Engineer: The target is the ATP synthase epsilon chain from Oceanirhabdus: MREFNIKIISTQGTFMEDKIEEIKLKDLDGKFSILSNHEARVVFIVPCRGEVVRKSSRETLFLSFGILNVDENGDVLITCEACEWKKDIDINRSKKSKERALNRIDKNKDGIDIQRAEKALMRALARIESVS

The starting nanobody, numbered sequentially, is: QVQLQESGGGLVQAGGSLRLSCAASGTISLILRMGWYRQAPGKERELVASINFKGSTNYADSVKGRFTISRDNAKNTVYLQMNSLKPEDTAVYYCAVRVIINTPGIRTYLYWGQGTQVTVSS

Backbone model:
Amino acid sequence: MREFNIKIISTQGTFMEDKIEEIKLKDLDGKFSILSNHEARVVFIVPCRGEVVRKSSRETLFLSFGILNVDENGDVLITCEACEWKKDIDINRSKKSKERALNRIDKNKDGIDIQRAEKALMRALARIESVS
Amino acid sequence: QVQLQESGGGLVQAGGSLRLSCAASGTISLILRMGWYRQAPGKERELVASINFKGSTNYADSVKGRFTISRDNAKNTVYLQMNSLKPEDTAVYYCAVRVIINTPGIRTYLYWGQGTQVTVSS
Repeated sequence: MREFNIKIISTQGTFMEDKIEEIKLKDLDGKFSILSNHEARVVFIVPCRGEVVRKSSRETLFLSFGILNVDENGDVLITCEACEWKKDIDINRSKKSKERALNRIDKNKDGIDIQRAEKALMRALARIESVS
Repeated sequence: QVQLQESGGGLVQAGGSLRLSCAASGTISLILRMGWYRQAPGKERELVASINFKGSTNYADSVKGRFTISRDNAKNTVYLQMNSLKPEDTAVYYCAVRVIINTPGIRTYLYWGQGTQVTVSS
């Protein structure tokens, strides 16, 4: 399968820069994939279990809120809040974050607090899913 | 869609007991809270008891010490044990389940059961 260049930047700096065959992520409409020769576009990413596909390997990662850009050459730039390889995810901290978020939603606090709790829940659920 | 299967109502004499059951099924990511409300003729629907995802409970003052709520997380089922029933407990009891669905974005939904009549004769 043909490769394309990808760069992923988070608030921590460059997460990866590589040539890959496919990246699988989620947006507001569900799961999507980028392959070589994909048309130019911009995609808003939601927290998800993602997958990077190379010629002979697949790697699972967590990727948080961000923007994916496919340029006219089919190369990909992602900027996101956070991303982590499966092996680096702290499952216990993720479960605690899930519980905190659920508690805040259950208490029916004001709208801004609920929105922050919902986003935190999305990140926590995606991290937990990425370790499975 | 979430579906609620209620059971356990009926007619009982004062001082008696009933056990209500409500099983939730369908497309459920997480159950945030389950419980029962009741509505007697001419009155507003009121909370009877609820239990959240951590097992924390809420009870109406009128039922404390007589009713016990519990849940079975593996079966997505909530139970209400009603002891020392009084004629004032006569009402239609509605199961209520708050669920969270992550597809995409977080959405919370409240589902109601069809209602189960509980009648306590003096």

Every effect on binding here is computed from a structure prediction model's view of the interface, so neither structures nor outcomes are measured.

What does N102->R do in the binder's CDR3, where the asparagine only grazes target L125?

Analyst: Predicted binding is about the same, so the parent sequence stays. The arginine rests on L125 and forms a salt bridge with target E129, but nearby target K26 carries the same charge and may cancel the gain.

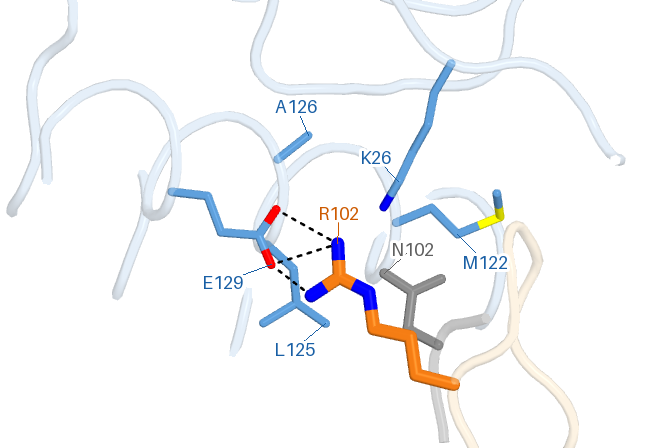
N102->R near target K26, L125 and E129, with the old side chain gray, the new one orange and target residues blue. Dashes in these pictures mark polar contacts in a single prediction; the text follows the consensus of the predictions, so the two can differ.

Engineer: What about I100->V? That CDR3 isoleucine packs against target I105 and L121.

Analyst: This mutant is expected to be a weaker binder. Valine, one carbon shorter, only brushes target L102 and L121. Binder T108 gains contacts, apparently too little to offset the looser packing.

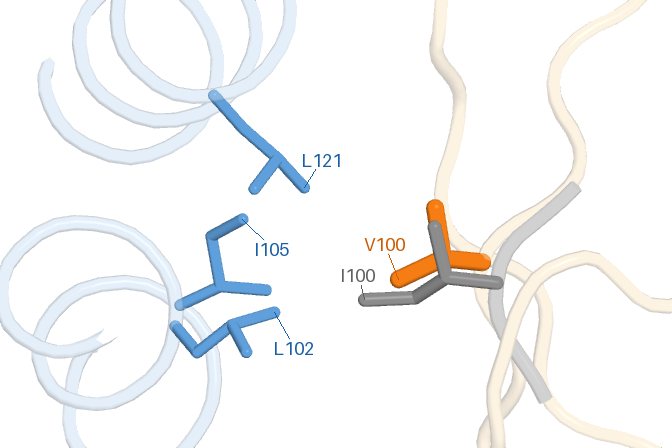
I100->V beside target L102, I105 and L121.

Engineer: Next is L30->F/I100->R/N102->F. Besides those two CDR3 sites, it changes the CDR1 leucine lying against target K98 and L102.

Analyst: The model finds it far less likely to bind and cannot place it reliably. A charge in the hydrophobic spot at binder position 100 could be responsible, but the three swaps can't be separated.

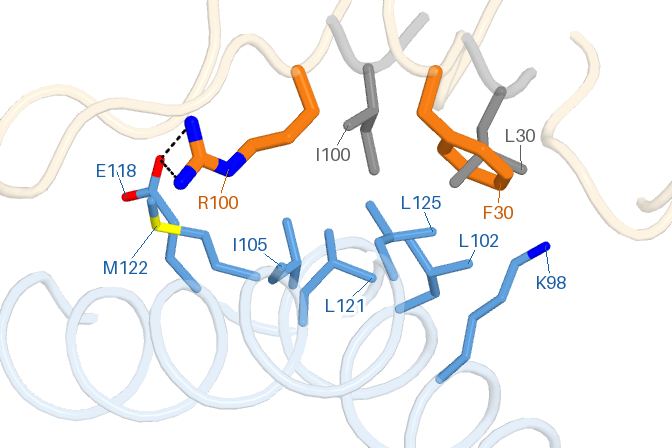
L30->F/I100->R with target K98, L102, I105 and L121.

Engineer: In CDR2, F53 sits against target L102 and N103. How does F53->V fare?

Analyst: It is predicted to diminish binding sharply, leaving no dependable pose. Valine probably cannot cover the stretch of helix that the ring does.

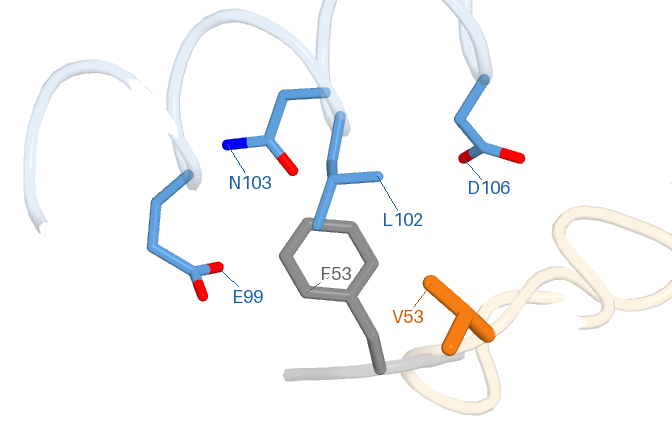
F53->V facing target E99, L102 and N103.

Engineer: And R98->S/P104->A in CDR3? The arginine skims target N108, and the proline leans on target L28.

Analyst: The pair is expected to make a weaker binder. Alanine still meets L28 and the backbone of binder T103 gains a hydrogen bond to target K26, but serine makes no lasting contact and binder L30 loses target K98. Either swap might have unsettled the loop.

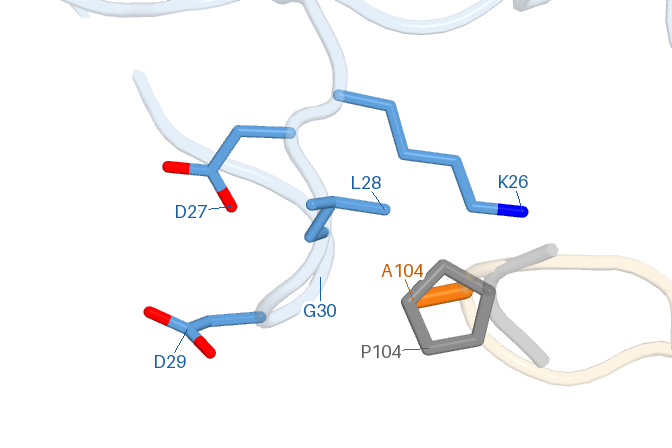
P104->A by the target loop from K26 to G30.

Engineer: Suppose the isoleucine against target I105 and L121 grows, with I100->Y?

Analyst: Binding becomes much less likely by the model, and no trustworthy pose emerges. Tyrosine may be too bulky or polar for a site that seems to suit isoleucine closely.

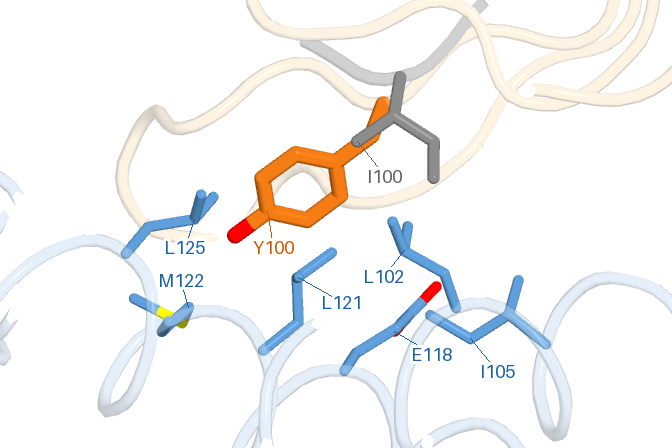
I100->Y among target L102, I105, E118 and L121.

Engineer: CDR1's R33 makes a salt bridge with target D106. What happens with R33->Q?

Analyst: Expect a far weaker binder, with no settled position on the target. Glutamine can hydrogen bond but is neutral, which suggests the charge pairing matters.

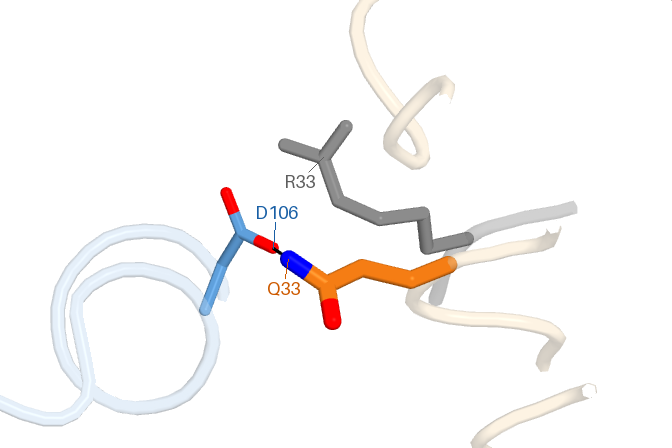
R33->Q opposite target D106.

Engineer: CDR2's N52 hydrogen bonds to that same aspartate. What of N52->L?

Analyst: Predicted binding falls steeply, and the pose is uncertain. Leucine is similar in size but its side chain donates no hydrogen bond, likely leaving D106 short of a partner.

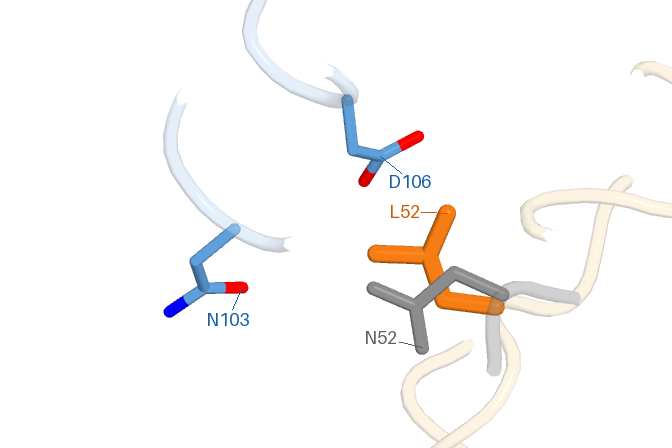
N52->L, laid onto the earlier design's pose, with target N103 and D106.

Engineer: Now L32->R/K54->Q. The CDR1 leucine contacts target L102, I105 and D106, while the CDR2 lysine just reaches target E99 and N103.

Analyst: This mutant is far less likely to bind, by the model, which finds no convincing placement. Arginine may disrupt the nonpolar packing, or the lysine's charge may be missed.

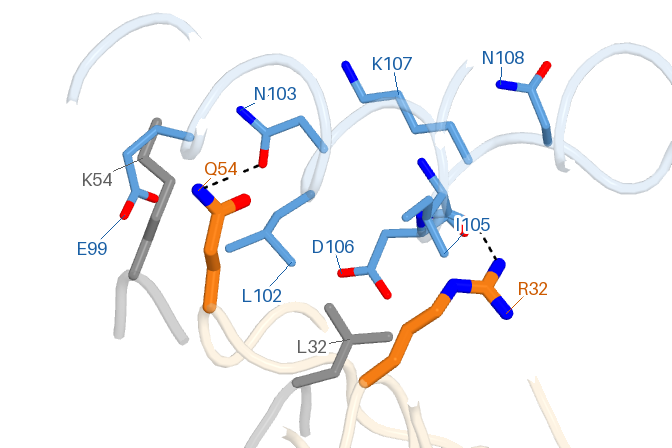
L32->R/K54->Q along target E99, L102, N103, I105 and D106.

Engineer: Does Y109->E matter? That CDR3 tyrosine has no consistent target contact.

Analyst: The prediction hardly moves. Glutamate also stays clear of the target, which probably explains the tolerance. Binder I100 picks up target L102, but the parent sequence stands.

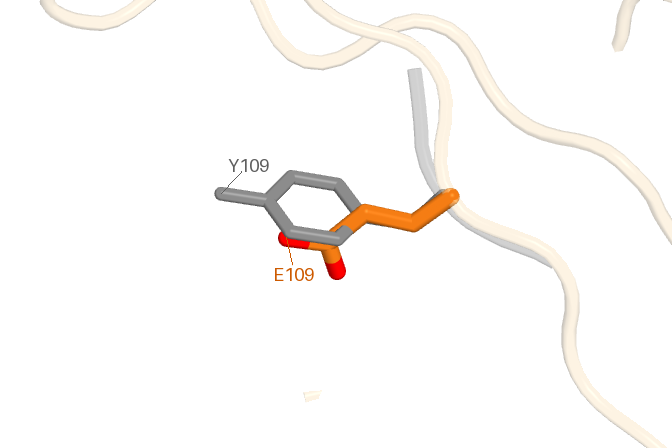
Y109->E, with no target residue close enough to draw.

Engineer: How about G105->R, at a CDR3 glycine that grazes target M122?

Analyst: Predicted binding is essentially unchanged, so the swap isn't kept. Arginine reaches target L28, suggesting there is room for a side chain, though a leucine offers its charge no partner.

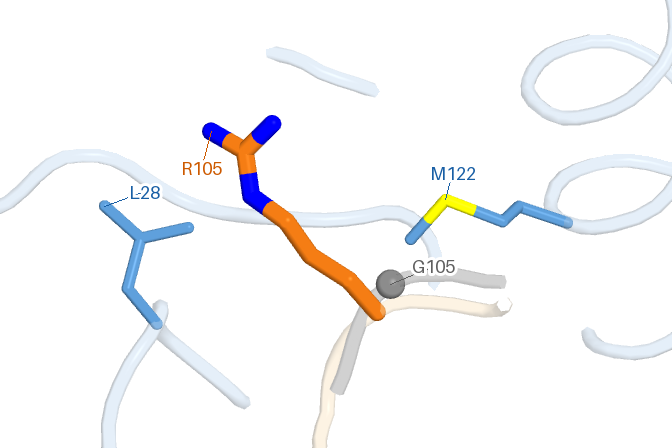
G105->R near target L28 and M122.

Engineer: Take L30->I, where the leucine rests on target K98 and L102.

Analyst: It is predicted to boost binding and becomes the parent sequence. Isoleucine keeps L102 but loses K98, so the contacts don't explain the gain.

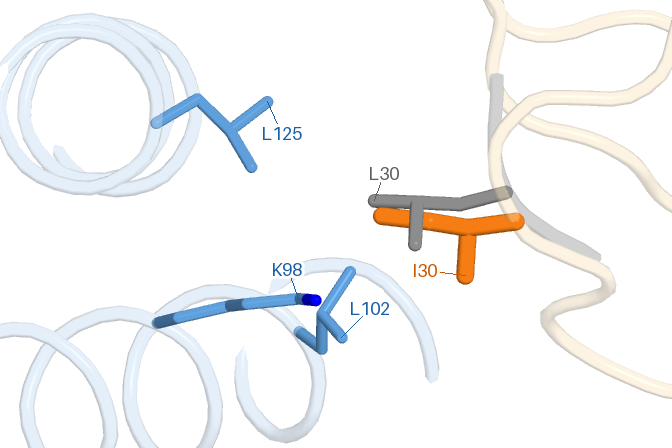
L30->I with target K98, L102 and L125.

Engineer: On that background, what does L32->Y/I100->V do? The leucine touches target L102, I105 and D106, and the isoleucine touches target I105 and L121.

Analyst: The model rates it about as likely to bind, and neither swap carries forward. Tyrosine holds I105 and D106, while valine holds L121. Since I100->V alone lowered predicted binding, the tyrosine or the new background may compensate.

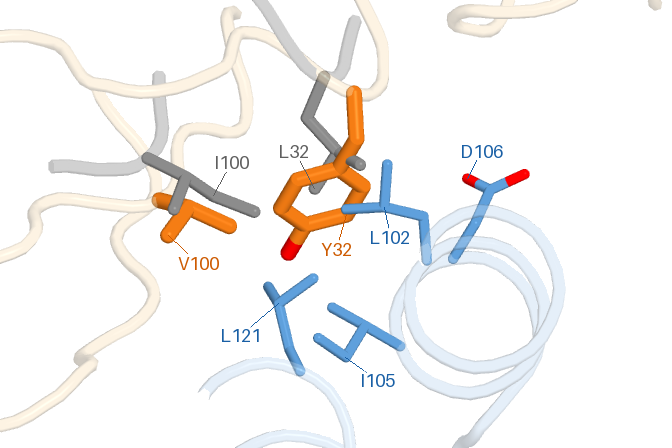
L32->Y/I100->V against target L102, I105, D106 and L121.

Engineer: And L32->V, replacing the same leucine on target L102, I105 and D106?

Analyst: This one is expected to be a stronger binder and is the new parent sequence. Valine keeps I105 and D106, while binder T108 now packs against target I105 and hydrogen bonds to target E118 through backbone and side chain. CDR3 may settle better, though those T108 contacts also arose with I100->V without a net benefit.

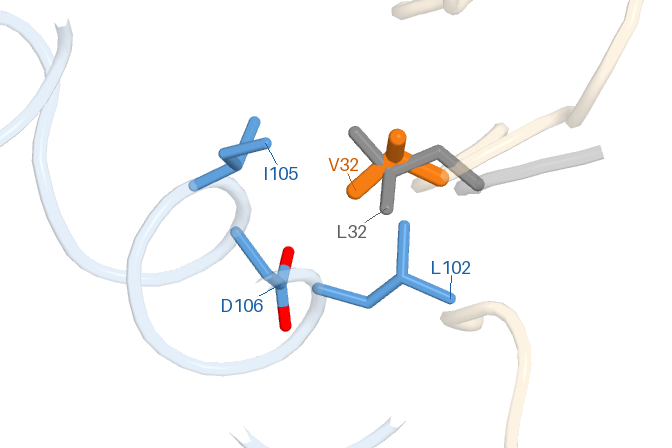
L32->V beside target L102, I105 and D106.

Engineer: What about G105->L/T108->S? The glycine skims target M122, and the threonine has those contacts with target I105 and E118.

Analyst: Together they make binding more likely by the model, and both are kept. Leucine nestles against target L28, V46 and M122, while serine gives up I105 but retains both bonds to E118. Covering that hydrophobic patch plausibly helps, although neither swap appears alone.

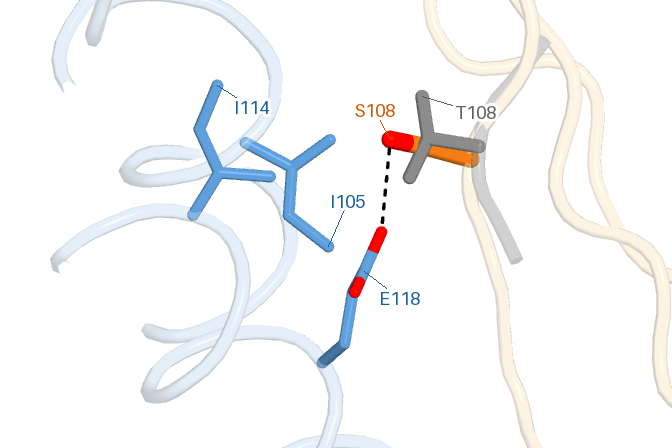
T108->S with target I105, I114 and E118.

Engineer: Then S108->K, exchanging the serine bonded to target E118 for a positive charge?

Analyst: The swap is predicted to diminish binding and is dropped. Lysine finds no stable contact, even with the glutamate. The pose shifts, and despite some new packing, binder L105 loses target L28 and binder I106 loses target E118 and L121. A short hydroxyl side chain seems better at holding the loop in place.

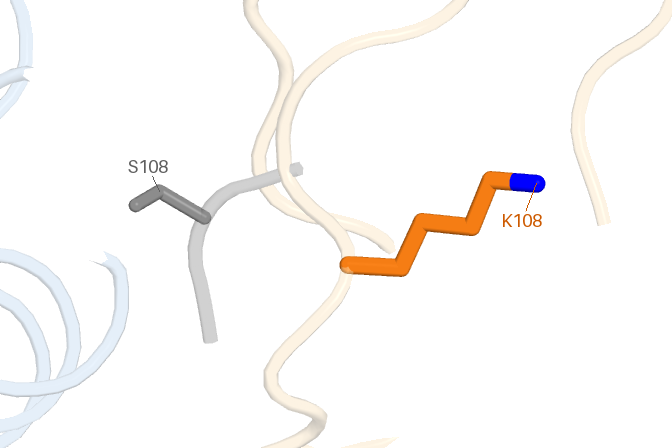
S108->K, with the old binder laid onto the new pose and no target residue close enough to draw.

Engineer: How does N102->R/P104->G/I106->V fare in CDR3? Here the asparagine brushes target K26, the proline lies on target L28, and the isoleucine meets target E118, L121 and M122.

Analyst: A stronger binder is expected, and all three carry forward. Arginine again contacts L125 and pairs with E129 near K26, glycine lightly touches L28, V46 and M122, and valine keeps L121 and M122. N102->R alone made little difference earlier, so a more flexible loop might let it contribute, but no swap can take sole credit.

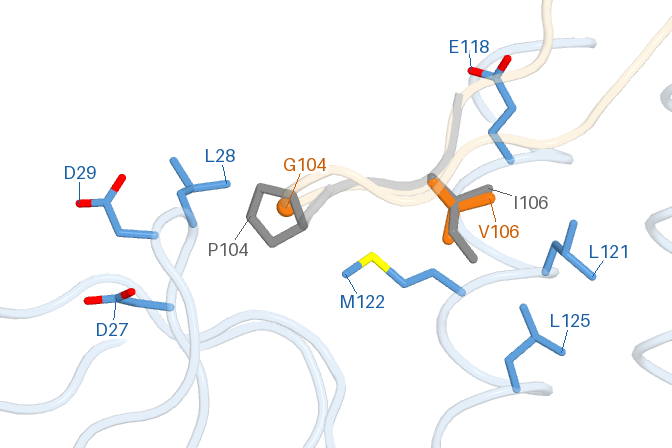
I106->V/P104->G near target L28, E118, L121 and M122.

Engineer: Which design is best overall?

Analyst: That last mutant, carrying L30->I/L32->V/N102->R/P104->G/G105->L/I106->V/T108->S. It has a confidently modelled interface and is predicted to bind far better than the start: QVQLQESGGGLVQAGGSLRLSCAASGTISIIVRMGWYRQAPGKERELVASINFKGSTNYADSVKGRFTISRDNAKNTVYLQMNSLKPEDTAVYYCAVRVIIRTGLVRSYLYWGQGTQVTVSS

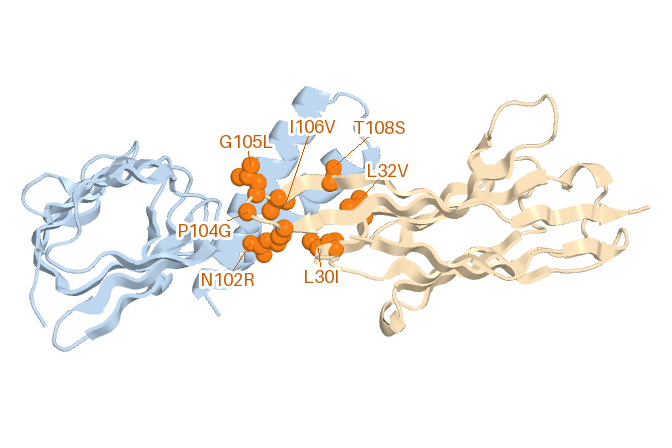
The final complex, with the target pale blue, the binder pale orange and side chains that differ from the start as orange spheres.

Engineer: So what does this target want from a binder?

Analyst: The predictions favor polar partners for target D106, supplied by binder R33 and N52, with hydrophobic cover beside them. That means aromatic F53 and branched I30 on target L102, compact valine at binder position 32, and I100 against target L102, I105 and L121.

Further along CDR3, they favor nonpolar L105 and V106 on the target's L28, L121 and M122 patch, and a small hydroxyl residue at binder position 108 for target E118. Salt bridges from binder K54, R102 and R107 to target E99, E129 and E118 complete the modelled interface, though their separate worth is unproven.

The predictions argue against removing either D106 partner, shrinking F53, moving I100 to a smaller or much bulkier residue, or putting lysine at binder position 108.